Scientist: The starting design is an antibody Fv against a glutaredoxin domain-containing protein from Pentapetalae.

The target sequence: MTTVRALLSENPAVIFSKTTCCISHSIISLIRKFGANPIIYELDELANGDGIEEELMELGCSPSVPAVFIGKKLVGGCNI

The starting design: VH: QVQLQQWGAGLLKPSETLSLTCGVYGESVSGNYWSWVRQPPGKRLEWIGEIFRARWTDYHPSLKSRVTISLDMSKNQFSLNLTSVTAADTAVYFCARDPAGIGGGFDPWGQGTLVTVSS VL: DIQMTQSPSFVSASVGDRVTITCRASQGGLIIIAWYQQKPGKAPKLVIYAQDTLQSGVPSRFSGSGSGTEFTLTISSLQPEDFATYYCQHILYPPSFGQGTKLEIK

Here is the predicted structure of the unmutated complex.
């Protein structure tokens, strides 16, 4: 049972993406400014990637990726 | 400008449920995180919990078993329920906007509601 | 969970003085700090966020700095309206506030 919440609890900075998506250099630089290295989950490479994507879309993420979380707070992507 | 107004009963007996509502004016509730914070008399501020887009909630671990935060999109409001209150829950309660963007602090805040739990 | 400890707890100062308030985190890691001013009977007011970014409408005599586990709020030339209690906040889950620093007129 791997959910967005479970993955967020494991790391202070989390990016959900797909291998076909480019993550902005400015987003990575911002996360490093606060003293973290982001962990990147490529949803198209995860066994439960579709379930995670559905959960992100329930948060109102359209498109579902990229979605950037710092300390469990959505800070980028998802119409933000 | 965004303004928060809060209301609810300010005097409770032990074991009752605290219920407060925060109205959001000038912005949709769907765009940000929304928090409840309390301040016992003469003590520090204590974060209670937050909600994002109706279903995304997180609560302070010490209160998690008793707290529920809900969001009503149609009324542009969010609310706090805290069950089984005791005198230790006496405090001024604030709602606050918790920006979804990077690194932000709480701004604006509601006006505060003093909640007193009798002995 | 990260606990925030402020020092000093109390400052007595005159108009025109430079005041520095320190906030220390109980452990390292990803720490993002906000600072608030609170006057009696009022809600807190955001002064500084993201360690060092001045909130819109806040006078430039307020500044923030710090990294790692130690963070400061500085008022470069104290004005009468600055007498209040100041709180730092670690904003990441679970958010926590310092115990406050009460700034009073000498």
């Amino acid at each position: 049972m791997t959910t967005v919440r479970a993955l967020l609890s494991e790391n202070p900075a989390v990016i959900f993406s797909k291998t076909t998506c480019c993550i902005s250099h400015s987003i990575i630089s911002l996360i490093r400014k606060f003293g973290a290295n982001p962990i990147i989950y490529e949803l198209d490479e995860l066994a439960n990637g579709d379930g995670i994507e559905e959960e992100l879309m329930e948060l109102g993420c359209s498109p579902s990726v990229p979605a950037v979380f710092i300390g469990k707070k959505l800070v980028g992507g998802c119409n933000i | 400008q965004v303004q928060l107004q809060q209301w609810g009963a300010g005097l409770l007996k032990p074991s009752e449920t605290l219920s407060l509502t925060c109205g959001v004016y000038g912005e949709s509730v769907s765009g940000n995180y929304w928090s409840w914070v309390r301040q016992p008399p003469g003590k520090r501020l204590e974060w209670i919990g937050e909600i994002f887009r109706a279903r995304w909630t997180d609560y302070h671990p010490s209160l998690k078993s008793r707290v529920t935060i809900s969001l009503d999109m149609s009324k542009n409001q969010f609310s706090l329920n805290l069950t089984s209150v005791t005198a230790a829950d006496t405090a001024v309660y604030f709602c606050a906007r918790d920006p979804a963007g990077i690194g932000g602090g709480f701004d604006p805040w509601g006006q505060g509601t003093l909640v007193t739990v009798s002995s | 969970d990260i606990q925030m400890t402020q020092s000093p707890s109390f400052v007595s100062a005159s108009v025109g003085d430079r005041v520095t308030i320190t906030c220390r985190a109980s452990q390292g890691g990803l720490i993002i700090i906000a600072w608030y001013q609170q006057k009696p009977g009022k809600a807190p007011k955001l002064v500084i966020y993201a360690q060092d970014t001045l909130q819109s409408g806040v006078p430039s005599r307020f500044s923030g700095s710090g990294s790692g586990t130690e963070f400061t709020l500085t008022i470069s030339s104290l004005q009468p309206e600055d007498f209040a209690t100041y709180y730092c906040q670690h904003i990441l889950y679970p958010p926590s506030f310092g115990q406050g620093t009460k700034l009073e007129i000498k």

How does it sit?

Colleague: Numbering runs sequentially along each chain; binder residues carry VH or VL, and the rest are the target's. VH Y33 lies against K73 and hydrogen-bonds to the backbone of L74, while VH D98 forms a salt bridge with K73. CDR-H2 reaches the helical residues R5 and L59, and the VL loops cover a nonpolar patch around F34 and I70. All structures and outcomes here are computed predictions, scored at the interface rather than measured.

Scientist: What does VH R53K do?

Colleague: That design is inferior by the score. The arginine, in CDR-H2, rests on target L59 and G60 and hydrogen-bonds to their backbone. With lysine there is no reliable placement of the binder, so positive charge alone seems insufficient here. The starting design remains the running best.

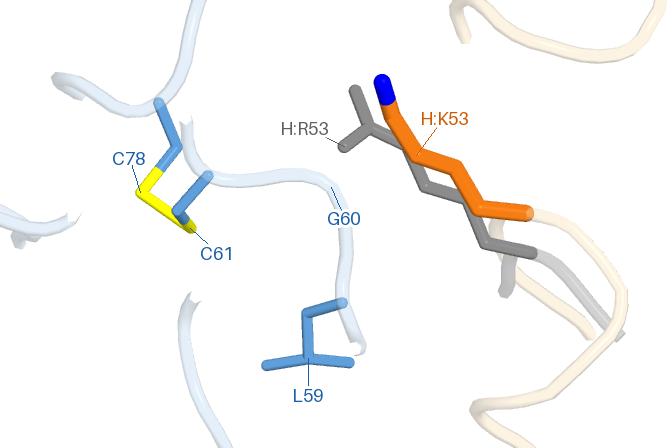
VH R53K near target L59, G60, C61 and C78, with the old side chain gray, the new one orange and target residues blue. Dashes in these pictures mark polar contacts in a single prediction; the text counts only contacts that most of the models share.

Scientist: And VH R53F?

Colleague: It is superior by the score and becomes the running best. Phenylalanine gives up the backbone hydrogen bonds but nestles against target L59 and L74, two leucines that plausibly suit a ring better than a charged group. Elsewhere, VH G101 gains a backbone-to-backbone hydrogen bond with L74, and VL T53 and the backbone of VL A50 bond to K33. VH F52, VH W56 and VH I102 each lose some packing, so the effect extends beyond one position.

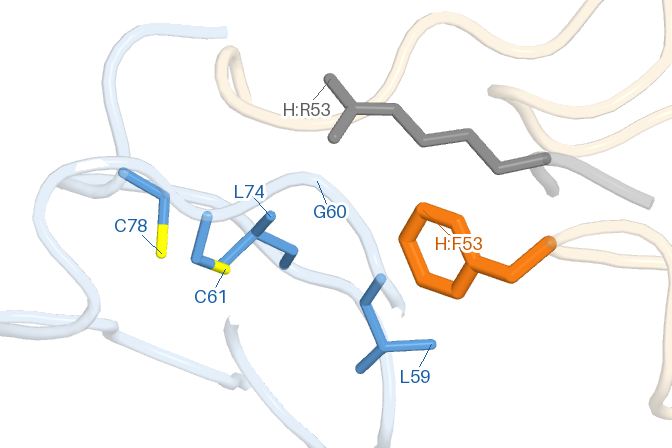
VH R53F with target L59, G60, C61, L74 and C78.

Scientist: What about VL I91S, in CDR-L3?

Colleague: By the score, it is far inferior. The isoleucine leans on target K73, whose long carbon stem offers a nonpolar surface. Serine is small and polar and probably cannot supply that support, though the variant's pose is too uncertain to show it.

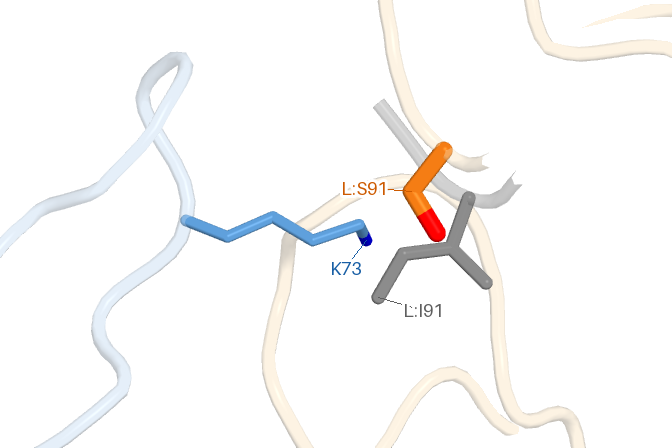
VL I91S beside target K73, with the variant laid onto the earlier design's pose.

Scientist: Suppose VH R55G, VL I91S and VL L92F come together.

Colleague: The combination is far inferior by the score, with no dependable pose. In the running best, VH R55 forms a salt bridge with target E58, VL I91 meets K73, and VL L92 meets I70. Glycine cannot make that bridge, and phenylalanine adds bulk beside I70. But VL I91S is already costly alone, so neither companion can be judged.

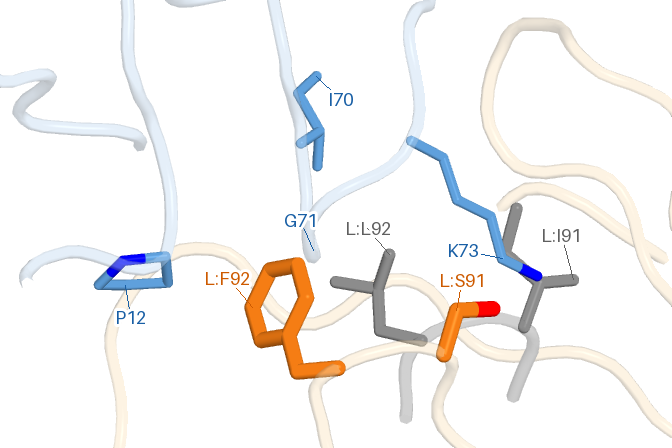
VL L92F and VL I91S with target P12, I70, G71 and K73.

Scientist: How does VL A50M fare?

Colleague: It comes out inferior by the score. This CDR-L2 alanine sits against target F34 while its backbone hydrogen-bonds to K33. The methionine design has no convincing pose; my inference is that such a close approach leaves little room for a longer side chain.

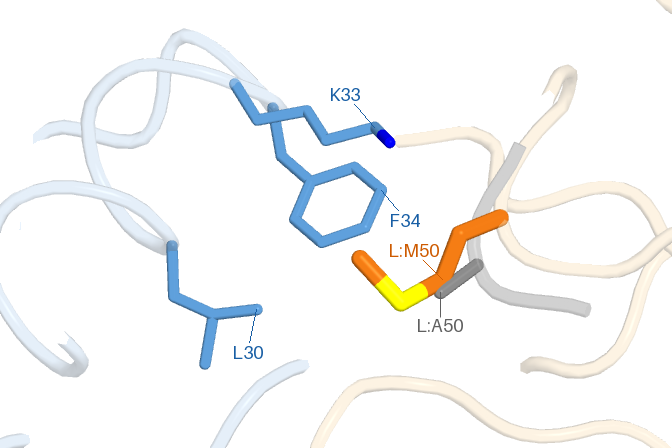
VL A50M with target L30, K33 and F34.

Scientist: What happens with VH Y33K, in CDR-H1?

Colleague: The design is far inferior by the score. In the running best, the tyrosine packs against target K73 and hydrogen-bonds to the backbone of K72 and L74. Lysine removes the ring and its hydroxyl and brings positive charge toward two target lysines. Either could explain why the binder finds no settled position.

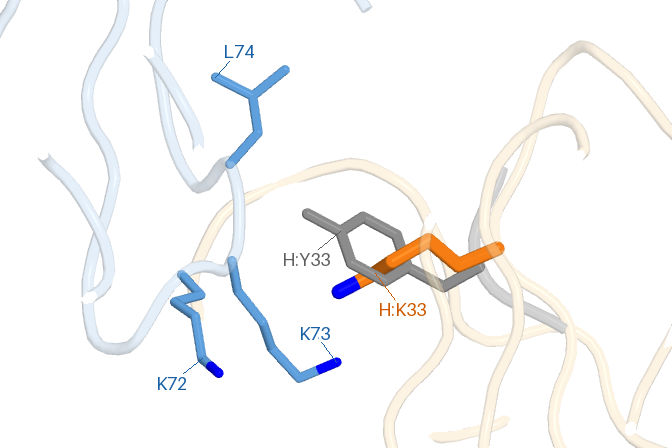
VH Y33K with target K72, K73 and L74, the variant laid onto the earlier design's pose.

Scientist: And VL Q51H, in CDR-L2?

Colleague: This one is superior by the score, so it joins VH R53F in the running best. Both glutamine and histidine lie against target F34. A flat imidazole may fit that aromatic ring better than a flexible amide does, but the contacts themselves show no difference.

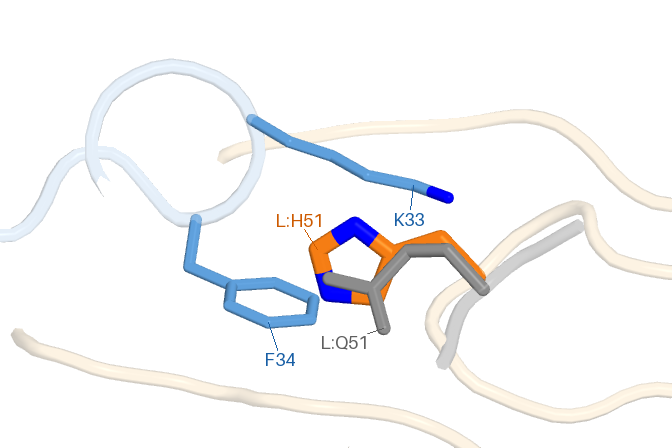
VL Q51H with target K33 and F34.

Scientist: What does VH G103Y do in CDR-H3?

Colleague: It is inferior by the score. The glycine only grazes target F34 and V75. Tyrosine makes no lasting contact with the target, and VL I91 loses its packing on K73. The loop may need glycine's small size or backbone freedom.

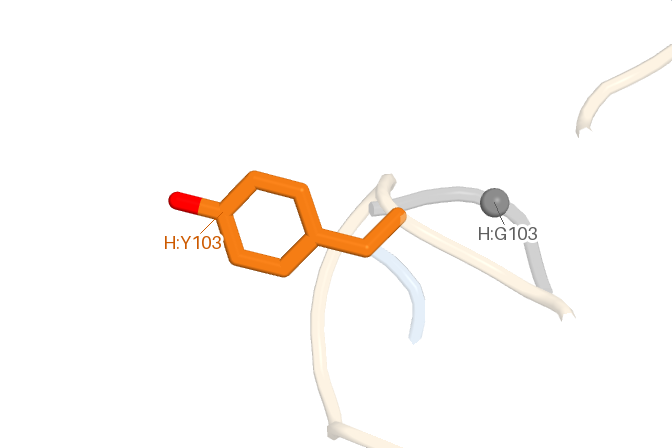
VH G103Y, with the old binder laid onto the new pose and no target residue close enough to draw.

Scientist: How about VH D58E with VL I91S and VL P95S?

Colleague: Together they are far inferior by the score. Beforehand, VH D58 in CDR-H2 forms salt bridges with target R5 and K72, VL I91 rests on K73, and VL P95 has no persistent contact. Afterwards the pose is unreliable. VL I91S could account for the drop, so this says little about the other two.

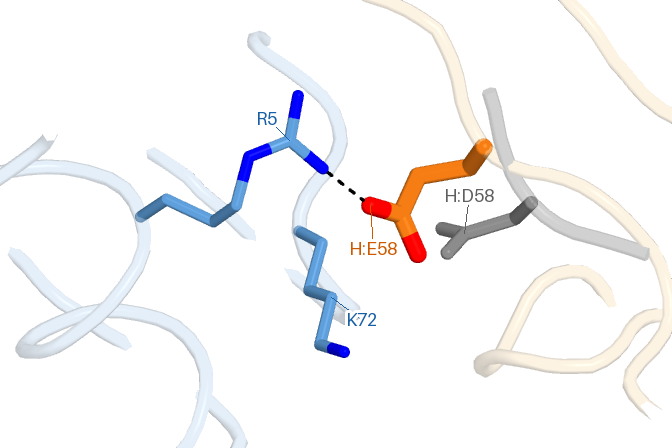
VH D58E with target R5 and K72.

Scientist: What about VL I32M, in CDR-L1?

Colleague: By the score it is inferior. Methionine touches target F34 and I70 just as isoleucine does, and VH F52 even gains packing on L59. The contacts don't explain the result, though a branched, less flexible side chain may fill this spot better.

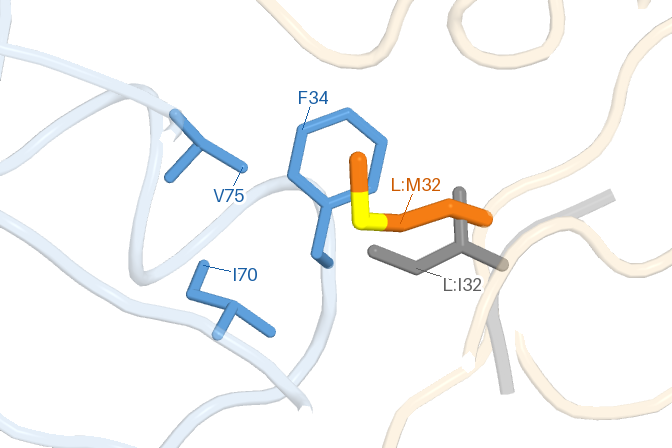
VL I32M with target F34, I70 and V75.

Scientist: And VH P99Q, VH I102S and VL T53P together?

Colleague: That design is superior by the score, and all three pass into the running best. In CDR-H3, VH 99 has no stable target contact as either residue, and VH 102 only brushes V75 before and after. In CDR-L2, VL T53 hydrogen-bonds to K33, whereas proline just skims it. Meanwhile VH E50 gains a salt bridge with K73, and VL I91 loses its packing there. Altered loop shapes may favor that charge pair, but no single substitution can take the credit.

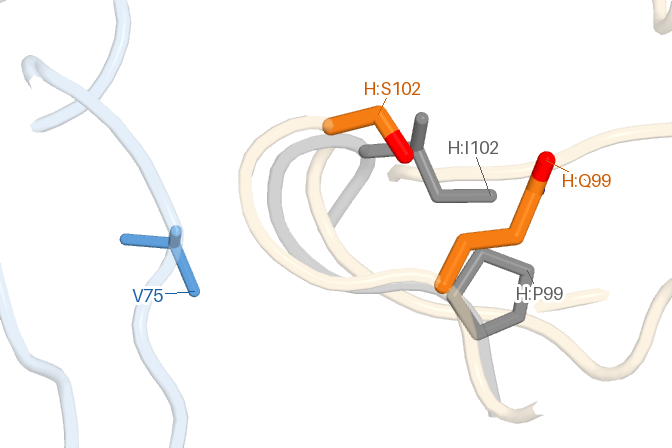
VH I102S and VH P99Q with target V75.

Scientist: What does VL P95S do alone?

Colleague: It proves superior by the score and is carried forward. Neither proline nor serine at this CDR-L3 position holds a contact with the target, but VH D58 gains packing against K72. The benefit is presumably indirect, perhaps from a more flexible loop letting its neighbors settle.

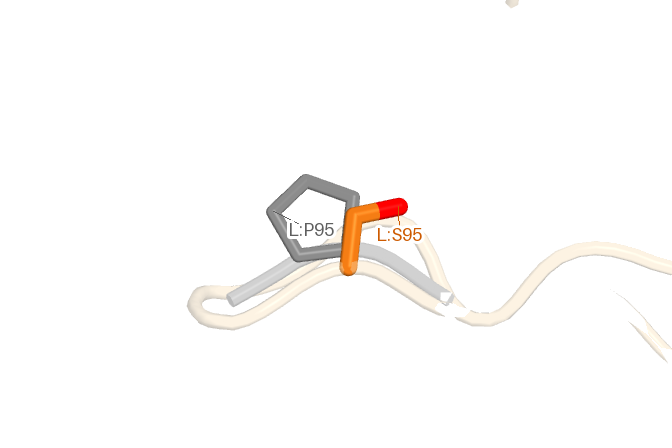
VL P95S, with no target residue close enough to draw.

Scientist: And VH D58E alone?

Colleague: It is about level by the score, so the running best keeps aspartate. At this stage the aspartate packs against target K72 and forms a salt bridge with it. The longer glutamate keeps both and also reaches R5, while the backbone of VH T57 gains a hydrogen bond to R5. Either acid appears to suit this basic patch, and the extra contacts bring no clear advantage.

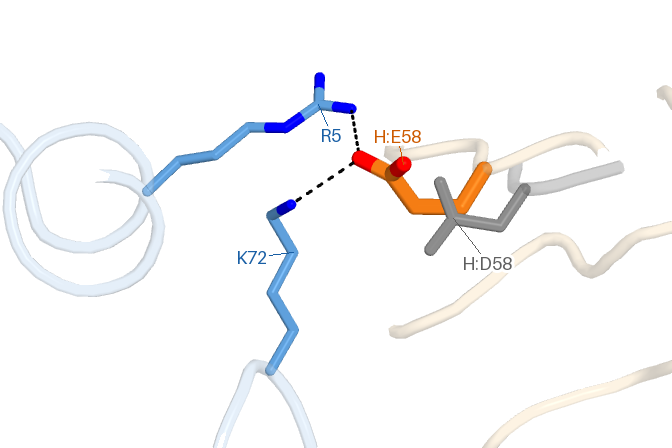
VH D58E with target R5 and K72.

Scientist: What does VH G103Y do on this background?

Colleague: Here it is far inferior by the score. Where glycine barely meets target V75, tyrosine now packs against L30, F34 and V75, and CDR-H2 picks up contacts with L8, L59 and G60. However, VH Y33 loses its hydrogen bond to the K72 backbone, VH F52 leaves K72, and VH F53 leaves L74. On both backgrounds, then, the bulky ring seems to disturb the grip on the K72 to L74 stretch.

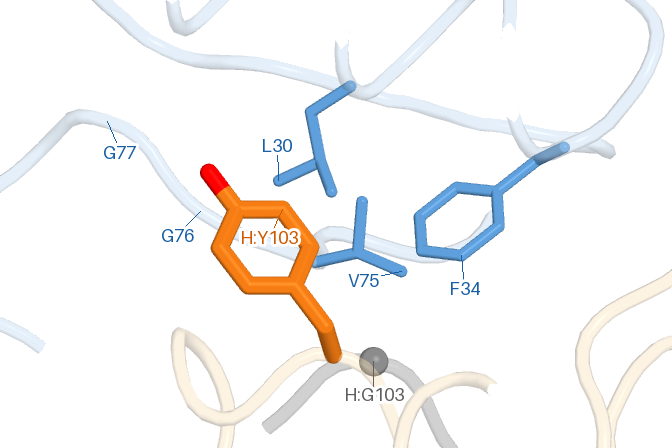
VH G103Y with target L30, F34, V75, G76 and G77.

Scientist: How does VL L30K fare?

Colleague: The result is far inferior by the score. This CDR-L1 leucine lies against target P12, A36 and I70, all nonpolar. Lysine would put a charge there without an evident partner, a likely reason that no trustworthy pose emerges.

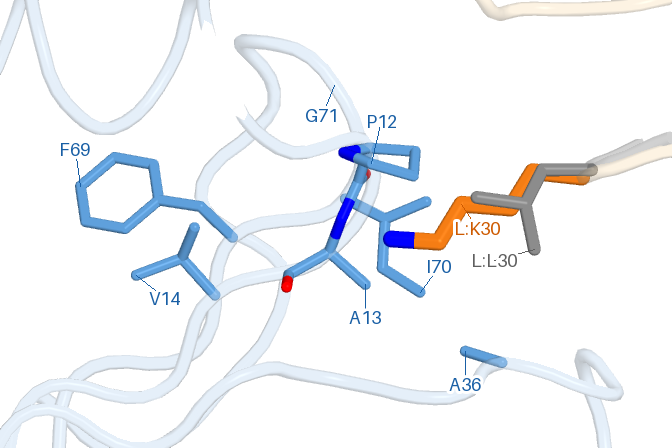
VL L30K near target P12, A36 and I70, with the variant laid onto the earlier design's pose.

Scientist: Which design is best overall?

Colleague: The one carrying VH R53F, VH P99Q, VH I102S, VL Q51H, VL T53P and VL P95S. It is far superior to the start by the score, although its predicted interface is only moderately confident and real binding is unknown.

Its sequence: VH: QVQLQQWGAGLLKPSETLSLTCGVYGESVSGNYWSWVRQPPGKRLEWIGEIFFARWTDYHPSLKSRVTISLDMSKNQFSLNLTSVTAADTAVYFCARDQAGSGGGFDPWGQGTLVTVSS VL: DIQMTQSPSFVSASVGDRVTITCRASQGGLIIIAWYQQKPGKAPKLVIYAHDPLQSGVPSRFSGSGSGTEFTLTISSLQPEDFATYYCQHILYPSSFGQGTKLEIK

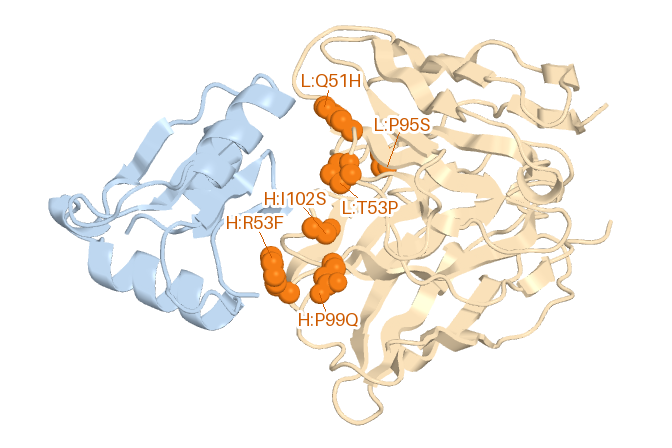
The whole final complex, target pale blue and binder pale orange, with side chains that differ from the start as orange spheres.

Scientist: So what does this target want from a binder?

Colleague: The predictions favor a firm hold on target K72, K73 and L74. Acids meet the lysines, with VH E50 and VH D98 at K73 and either aspartate or glutamate at VH 58 for K72. Tyrosine at VH 33 and the backbone of VH G101 supply hydrogen bonds, while VH F52 packs on K72. VL I91 is back against K73 in the final model, alongside VL L92.

Around that center, they favor aromatic side chains at VH 53 and VH 56 over target L59, and branched nonpolar ones at VL 30 and VL 32 on the patch formed by P12, F34, A36 and I70. Histidine at VL 51 and a small alanine at VL 50 suit F34, with VL D52 pairing with neighboring K33.

They disfavor lysine at VH 33, VH 53 or VL 30, serine at VL 91, methionine at VL 32 or VL 50, and tyrosine in place of the glycine at VH 103, even when it adds contacts of its own.